Fitting a nanobody to a Devosia metallophosphoesterase

The chemical problem at this site was how to cover exposed greasy side chains, including a tryptophan and a methionine, while satisfying the acidic and basic residues around them. Burying nonpolar surface generally helps a complex, but burying a charge without a partner costs energy. The target was a metallophosphoesterase from Devosia, possibly just one domain of it, and the binder was a 122-residue nanobody.

Target sequence: MLIPKFTFASAASVFFTGDTHFGHGSQAKRRGYDDLDEHDNLLIHNWNREVPANGVVFHVGDFAWKTVPQERLEKIFRRLNGKKYLVLGNHDNKAVADLPWAGVDHRMIVQVGSGEDQHEFLLDHYGGRVWYNSHNGVRQLYGHSHNELPSTTAACDVGVDGWMLQPITIADVLAVQREAKITMREVQDLVPGGPRNG

Starting nanobody: QVQLQESGGGLVQAGGSLRLSCAVSGSLSSILSAGWYRQAPGKQREFVASIDYRDRTQYRDSVKGRFTISRDNAKNTVYLQMNSLKPEDTAVYYCNAYPFWALLFGGGGGYWGQGTQVTVSS

Predicted complex (target, then binder):
């Protein structure tokens, strides 16, 4: 089975998100919202603040709650900026998958830039320990865990719960991975005679 | 480990102002995002405002235009300027901070302060 690959010249136009859970009352309460419309409108506001009309967004799944009416799903989708791709999560039913996504698949490869400045990502709703070309610098972007599965130097949870309920950029992913490298070096410094910069 | 200490709460008349402070142990530059939540008696804790490492801000609808969140990395402090206060703003206000390394070790809620009481009288 081929994993669809999407290539972009500029990082400035590419955004990632996941686990928005539009219309999910219990999730809204966990996020501090008693009013579900306020919760959903905040998610839309944050998305549109970060993503310009000509932007491209990859959603790593769990877009909306399973009982959200089709008309409401369509209204939310139309209000969201950009060309939108869906990596299917475990709660993405047929109604969600049938929205006018530019593409829908269980996994996607996203490549940005060229030459020495190229970044390549495998997008999957589920975080794995090994993935497509993980040994060759391909980073994993995932959701599902609502920030319970830790990010690493090579893997990042892009779900909204770790990111102030907003989409993120490649720069945000790289910031997490720089902090992961620093943290690993600090742990290594606590072990007498341990390696550095390993 | 991050420790948070809120201050600046108190009793104020409606229409008044307060400035809450949240002192963060360690470097604020290692903080991905920080924010304020509040809880009135008998109600669940609700979101108020947040700010991230790129100074992107969010506000709940009922405080938008009246409250301003900000941060000062040199002082390792997050602020909530609360203007045009209403009796419905009465609550314990909690600071929350989410460091970058929390993404590395899990734990979806970040770190919480002990809270500071804000009481708005008519």
């Amino acid at each position: 089975m081929l994993i669809p690959k999407f290539t972009f010249a500029s990082a400035a136009s590419v955004f990632f998100t996941g686990d928005t859970h539009f219309g999910h009352g219990s999730q809204a309460k966990r996020r501090g919202y008693d009013d579900l419309d306020e919760h959903d409108n905040l998610l839309i506001h944050n998305w549109n603040r970060e993503v310009p009309a000509n932007g491209v967004v990859f959603h790593v799944g769990d877009f909306a709650w399973k009982t959200v009416p089709q008309e409401r799903l369509e209204k939310i989708f139309r209000r969201l900026n950009g060309k939108k791709y869906l990596v299917l999560g475990n709660h993405d039913n047929k109604a969600v998958a049938d929205l006018p996504w530019a593409g829908v698949d269980h996994r996607m490869i996203v490549q940005v830039g060229s030459g020495e400045d190229q970044h390549e990502f495998l997008l999957d709703h589920y975080g794995g320990r090994v993935w497509y070309n993980s040994h060759n610098g391909v980073r994993q972007l995932y959701g599902h865990s609502h920030n319970e599965l830790p990010s690493t130097t090579a893997a990042c949870d892009v779900g909204v719960d770790g990111w102030m309920l907003q989409p993120i950029t490649i720069a945000d992913v790289l910031a997490v991975q720089r902090e992961a490298k620093i943290t690993m070096r600090e742990v290594q410094d606590l072990v007498p005679g341990g390696p550095r910069n390993g | 480990q991050v420790q948070l200490q809120e201050s600046g709460g108190g009793l104020v008349q409606a229409g008044g102002s307060l400035r809450l402070s949240c002192a963060v142990s360690g470097s604020l530059s290692s903080i991905l995002s920080a924010g304020w939540y509040r809880q009135a008696p008998g109600k669940q804790r609700e979101f108020v405002a947040s700010i991230d490492y790129r100074d992107r801000t969010q506000y709940r609808d009922s405080v938008k235009g009246r409250f301003t969140i900000s941060r000062d990395n040199a002082k390792n402090t997050v602020y909530l300027q609360m203007n045009s206060l209403k009796p419905e703003d009465t609550a314990v206000y909690y600071c929350n901070a989410y460091p970058f390394w929390a993404l590395l070790f899990g734990g979806g809620g970040g770190y919480w302060g002990q809270g500071t009481q804000v009481t708005v009288s008519s």

All structures and binding effects came from computer modelling, and none was measured. Numbering runs sequentially along each chain rather than following an antibody scheme. Every mutation was in the binder, and each trial was built on and compared with the best design up to that point, called the parent sequence.

Trial 1, I51S+D52P+T57I, was predicted to bind much more weakly. In the parent's CDR2, I51 only grazed target M164, D52 lay against M164 and hydrogen-bonded to target Q166, and the T57 backbone bonded to target R49. Proline cannot supply aspartate's side-chain bond and restricts the backbone, which may have mattered. The variant could not be placed reliably, so its contacts were unknown.

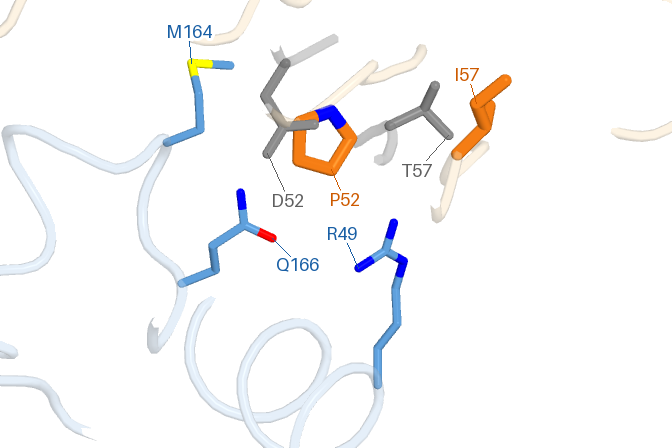
D52P and T57I near target R49, M164 and Q166, with old side chains gray, new ones orange and target residues blue. Dashes in these pictures mark polar contacts in a single prediction; the text goes by what most predictions agree on, which may be fewer bonds.

Trial 2, L32S+D52W+Q58W, came out far behind in the prediction. Binder L32 in CDR1 had rested on target W163, while binder D52 and Q58 had hydrogen-bonded to target Q166 and the M164 backbone, respectively. No dependable model of the complex emerged. Serine offers less nonpolar surface, and the tryptophans may have crowded a snug polar patch.

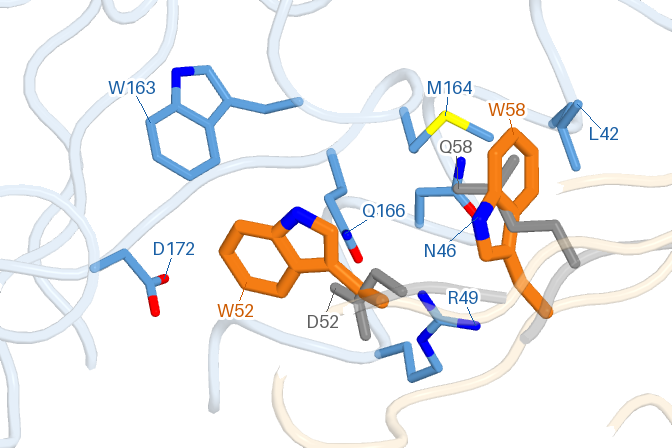
Q58W and D52W beside target N46, R49, M164 and Q166.

Trial 3, L32V+L104V, was computed to be favorable. Binder V32 still met target W163. In CDR3, L104 had touched target S151, A180 and T183, and V104 kept only A180. Shorter side chains may have seated the loops more comfortably, but the contacts did not explain the gain. Both valines were carried forward.

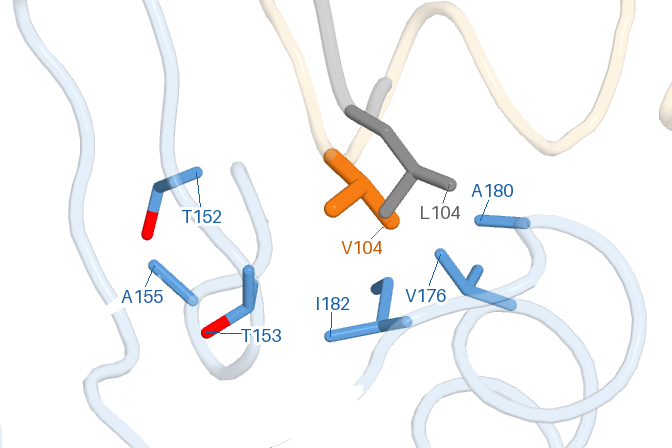
L104V near target V176, A180 and I182, with the old binder laid onto the new pose.

With F100R+A102N, trial 4 was predicted to bind far more weakly. Binder F100 had covered A175, V176 and E179 on a target helix. The arginine formed a salt bridge to E179 but left the nonpolar pair, and position 102 had no consistent contact before or after. The pose shifted, with binder Y53 reaching target W163 while binder V32 lost W163 and Q58 stopped leaning on target M164. In this setting the salt bridge apparently did not repay the lost packing.

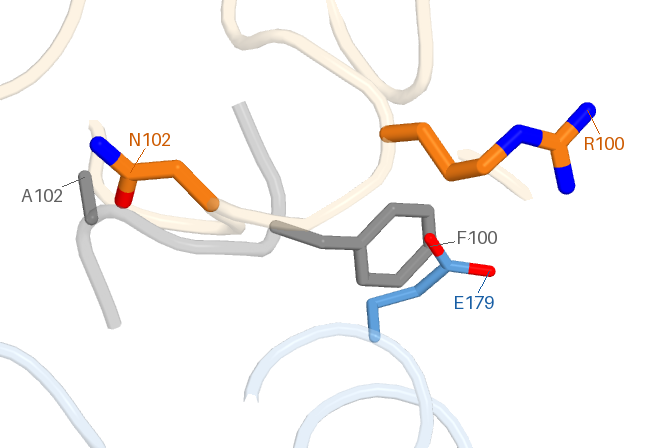
F100R and A102N with target E179, the old binder superposed on the new pose.

Trial 5, D52F+F100I+V104E, was computed to be strongly unfavorable. Binder F52 lay against target W163, M164 and Q166 but could not keep the hydrogen bond to Q166. Binder I100 preserved the helix contacts, whereas E104 left target A180 and found no partner. Binder Q58 also lost its bond to the target M164 backbone, and binder R56 sat near the like-charged target R49. Added hydrophobic contact seemed a poor trade for these polar interactions.

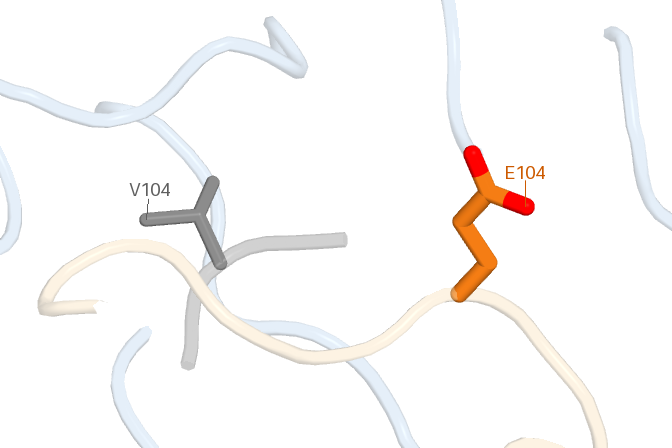
V104E, with the old binder laid onto the new pose and no target residue close enough to draw.

Trial 6, Q58E+L103G+V104I, fell far behind in the prediction. The parent's Q58 had bonded to the target M164 backbone, its L103 had touched target V176, and its V104 had touched target A180. Glutamate lacks glutamine's hydrogen-bond donor, and glycine removes the side chain altogether. Either could have hurt, but the variant's placement was too uncertain to say.

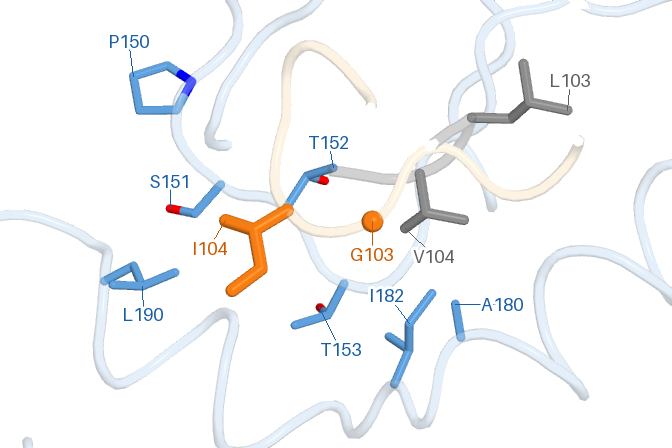
V104I and L103G near target P150, S151 and A180, with the variant laid onto the earlier design's pose.

Trial 7, F105L+G106F+G109S, left predicted binding essentially unchanged. Binder position 105 went from grazing target P150 to resting on T183. Position 106 exchanged a glancing contact with target N147 for others with E148 and P150, and 109 stayed uninvolved. Binder V104 also reached T183, and binder G108 made a backbone bond with N147. This end of CDR3 seemed able to rearrange without net benefit, and the parent sequence stayed.

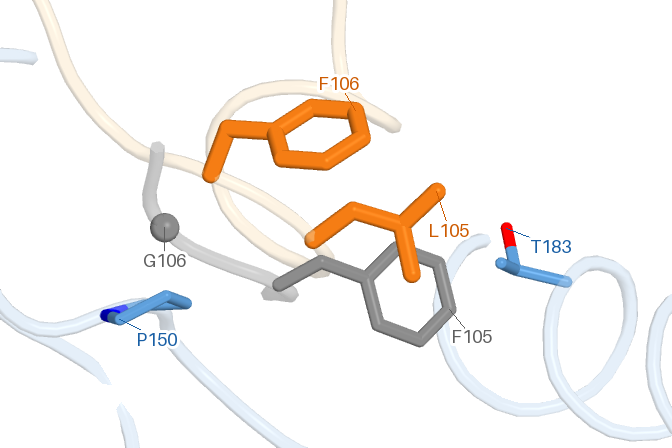
F105L and G106F near target P150 and T183, with the old binder placed on the new pose.

Trial 8, Y98R+G108Y, came out about level in the prediction. Binder R98 kept the tyrosine's contact with target G162 and added a hydrogen bond to the target D161 backbone. Binder position 108 went from brushing target N147 to lying against target R30. Desolvating an arginine may have offset the new contacts. Neither mutation was kept.

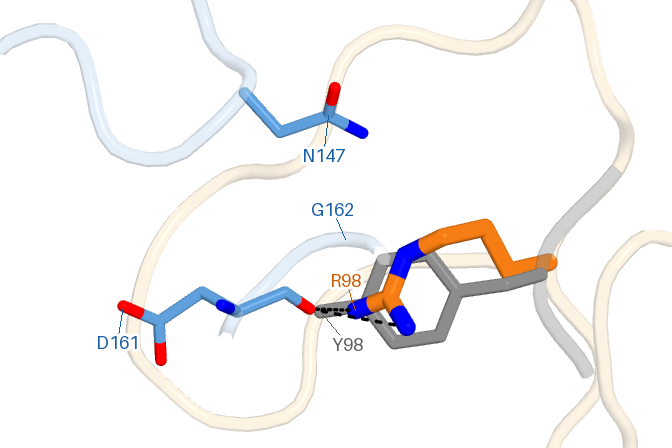
Y98R beside target N147, D161 and G162.

Trial 9, R54N+Y98H, was predicted to bind much more weakly. Binder R54 had formed a salt bridge with target D172, which the short, neutral asparagine hardly reached. Binder H98 left target G162 and only skimmed N147. Binder V32 also lost target W163, and binder F100 lost target A175. Removing a positive charge from an acidic patch was a plausible cause, though the histidine could have contributed.

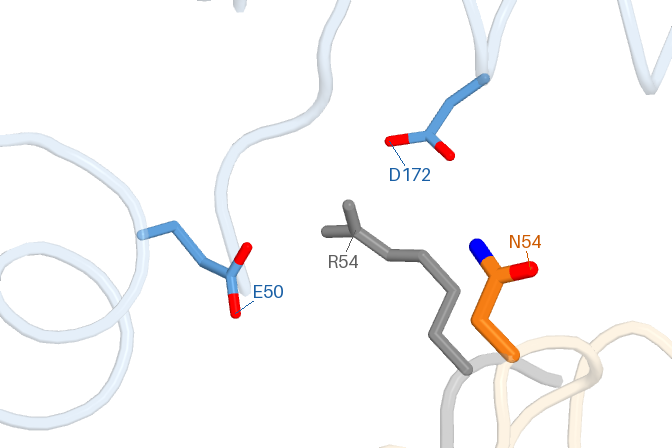
R54N near target E50 and D172.

For trial 10, D52Y+L103E+F105Q, the computed effect was strongly unfavorable. Tyrosine replaced the small binder residue that bonded to target Q166, glutamate replaced the leucine against target V176, and glutamine replaced a phenylalanine that just reached target P150. Crowding at 52 or a charge facing nonpolar surface could have been responsible, but there was no trustworthy pose to inspect.

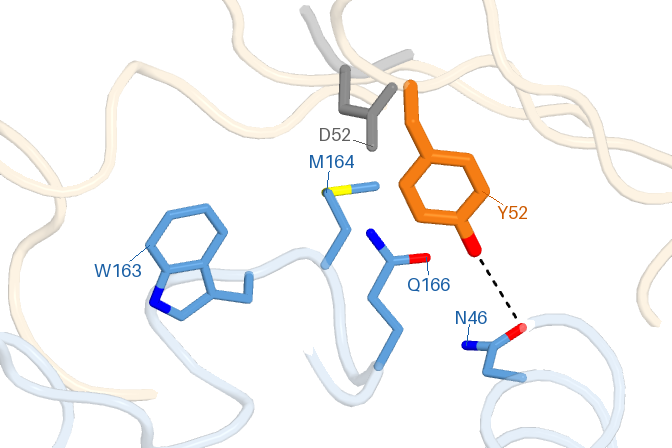
D52Y among target N46, W163, M164 and Q166.

Trial 11, Q58N+W101S+A102N, was predicted to bind more tightly. Binder N58 kept the bond to the target M164 backbone and, in place of packing against M164, touched target L42 and hydrogen-bonded to target R49. The shorter amide appeared well sized to link these parts of the site. Binder W101 and A102 had made no lasting contact, and S101 and N102 only brushed target T183 and N147, respectively. Removing an idle tryptophan may also have helped. All three mutations entered the parent sequence.

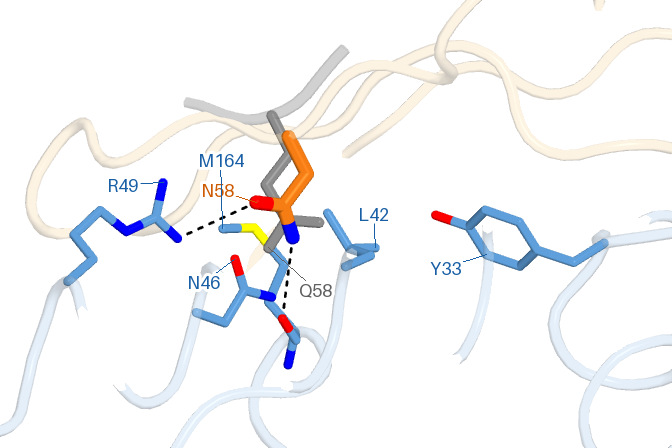
Q58N with target L42, N46, R49 and M164.

Trial 12, Y98I+F100R, came out ahead in the prediction. Binder I98 settled against target G162, where the tyrosine in this parent had only grazed D161. Binder R100 gave up the phenylalanine's contact with target W163 but kept A175, V176 and E179, adding a salt bridge to E179. Binder L103 also gained target K181. Unlike in trial 4, the arginine supplied both packing and charge pairing, perhaps because the changes at 58, 98 and 101 let it sit differently. Both mutations were retained.

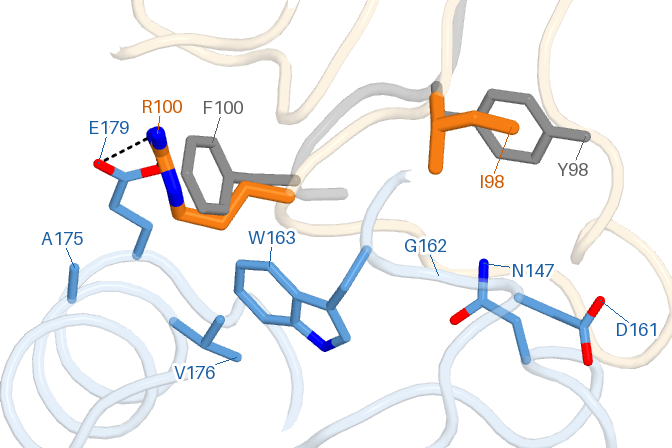
F100R and Y98I near target G162, W163, A175, V176 and E179.

Trial 13, N58T+V104T+G107Y, was computed to be highly unfavorable. Binder T58 kept target L42 but lost the bonds to R49 and the M164 backbone. Position 104 remained peripheral, moving from target E148 and P150 toward N147. Binder Y107 bonded to target Q27 and touched R30, H146 and D161, but the glycine's backbone bond to target E148 disappeared. So did binder G106's bond to E148, binder F105's contact with target L149 and binder I98's with target G162. The tyrosine may have pulled CDR3 off its track.

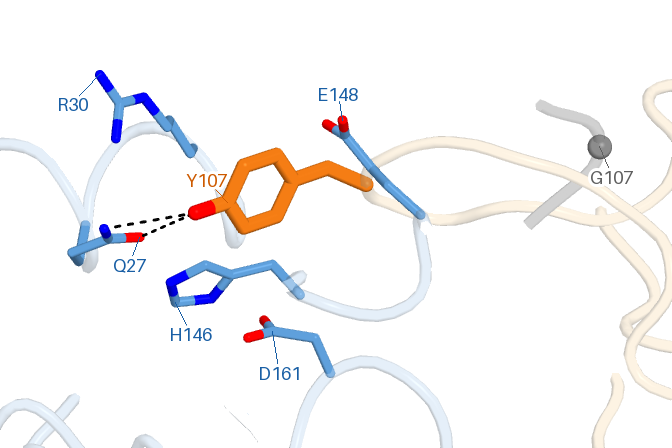
G107Y among target Q27, R30, H146, E148 and D161, with the old binder laid onto the new pose.

Trial 14, N58Q+R100F, restored two starting residues and was predicted to bind more weakly. Binder Q58 kept target L42 and the M164 backbone bond and regained packing against M164, but lost R49. Binder F100 recovered target W163 at the expense of the E179 salt bridge. New contacts from binder Y53 and R54 to target D172 did not make up the difference. This supported the N58 and R100 pair without separating their contributions.

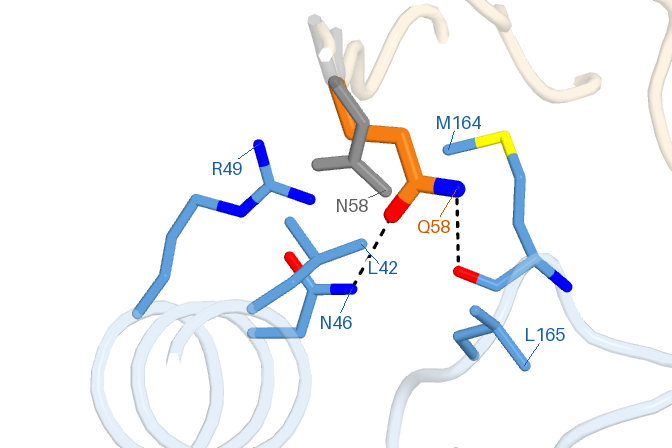
N58Q beside target L42, N46, R49 and M164.

In trial 15, S101R+G108S came out far behind in the prediction. Binder S101 had by now been bonding to the target E179 backbone, whereas arginine lay against target K181, pairing like charges. Binder G108 had made backbone bonds to target N147 and E148, but serine only brushed E148. Binder R100 lost target A175 and binder L103 lost K181, although binder R56 gained packing against target E50. Repulsion and a less flexible loop were both plausible causes.

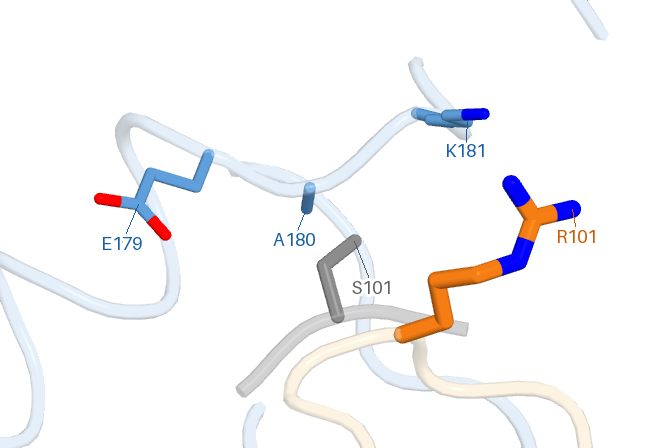
S101R near target E179, A180 and K181.

Trial 16, S33Q+R56H, was predicted to bind far more weakly. Binder Q33 still touched target M164, and binder H56 still touched target R49, but the arginine's salt bridge to target E50 became a hydrogen bond. The pose moved, with binder V32 sliding from target W163 to M164 and binder S50 and D52 losing M164. Binder N58 and L103 found new bonds to target N46 and S151, respectively. Extra bulk at 33 or lost charge at 56 may have unseated the binder.

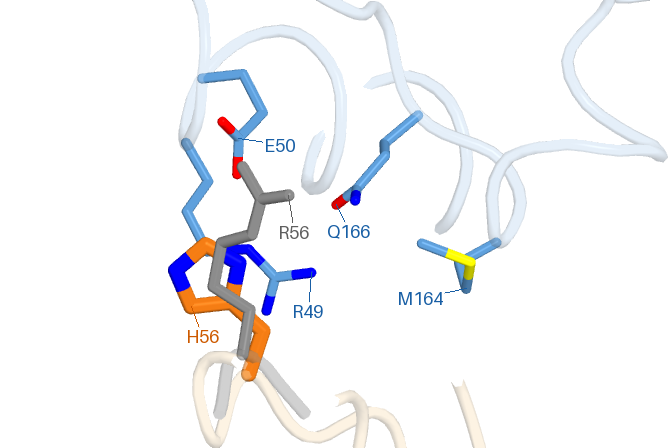
R56H with target R49, E50, M164 and Q166.

Trial 17, Y53W+R54K, was computed to be unfavorable. Binder W53 kept the hydrogen bond to target D172 and spread over W163, M164, Q166 and I168, while binder K54 preserved the salt bridge that R54 now made with target E50. Binder R56 and N58 added bonds to target Q166 and N46, respectively. However, binder I98 lost target G162 and binder G106 lost its backbone pairing with target E148, suggesting that gains in CDR2 came at a cost to CDR3.

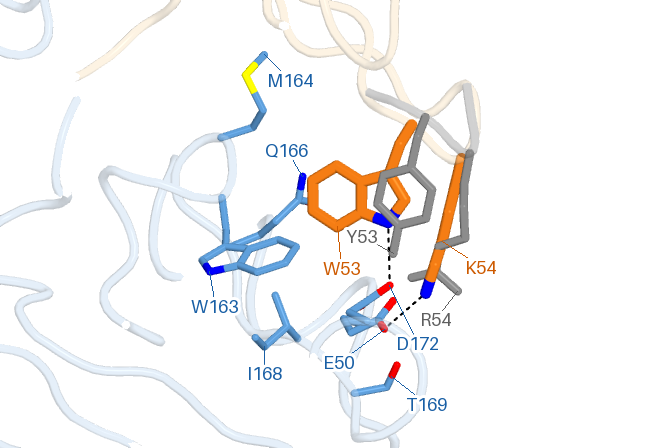
Y53W and R54K near target E50, W163, M164, I168 and D172.

Trial 18, D52E+L103F, came out far behind in the prediction. In the parent, binder D52 touched target M164 and bonded to Q166, and binder L103 lay along target K181. Glutamate keeps the charge but reaches farther, and phenylalanine is broader and stiffer than leucine. Either might have fitted poorly, though the model could not settle on a pose to show it.

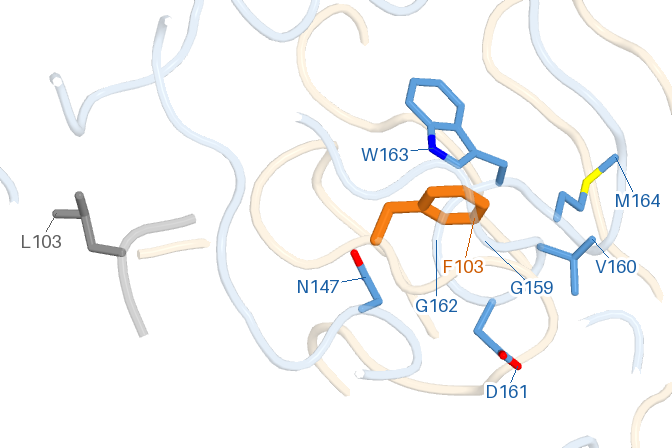
L103F near target D161, G162, W163 and M164, with the variant laid onto the earlier design's pose.

The best design overall was the one from trial 12, carrying L32V+Q58N+Y98I+F100R+W101S+A102N+L104V. It was predicted to bind much more tightly than the starting nanobody, and its interface was modelled with confidence.

Final sequence: QVQLQESGGGLVQAGGSLRLSCAVSGSLSSIVSAGWYRQAPGKQREFVASIDYRDRTNYRDSVKGRFTISRDNAKNTVYLQMNSLKPEDTAVYYCNAIPRSNLVFGGGGGYWGQGTQVTVSS

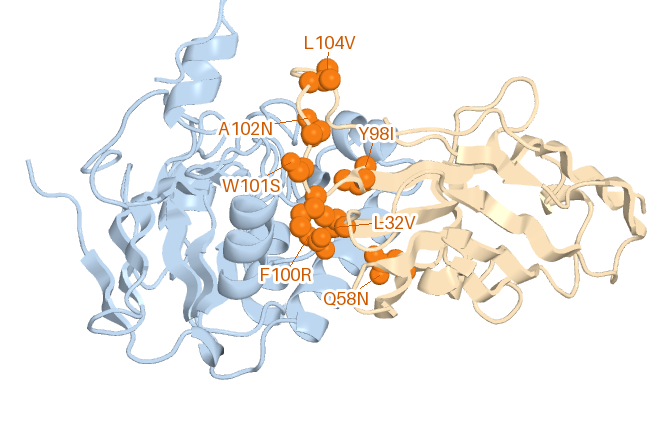
The whole final complex, with the target pale blue, the binder pale orange and side chains that differ from the start as orange spheres.

For this target, the predictions favored compact binder side chains around target W163 and M164: valine at 32, serines at 33 and 50, and aspartate at 52, bonding to target Q166. Every variant that replaced D52 fared much worse, although each carried other mutations too. They also favored a short amide at binder 58, linking target R49 to the M164 backbone, and positive charge at binder 54 and 56 facing target E50, with binder Y53 bonding to target D172. Framework F47 and D61 contacted target G32, Y33 and E38 at both start and finish but were never varied.

In CDR3, the predictions favored isoleucine at 98 against target G162, and arginine at 100 provided it could lie along target A175 and V176 while pairing with E179. The preferred loop also had a small polar residue at 101, leucine at 103, valine at 104, and glycines at 106 to 108 whose backbones could bond to target N147 and E148. The changes to avoid, as far as these combined mutations showed, were resizing binder 52, removing positive charge near target E50 and D172, placing arginine against target K181, and adding bulky side chains whose new contacts displaced existing hydrogen bonds.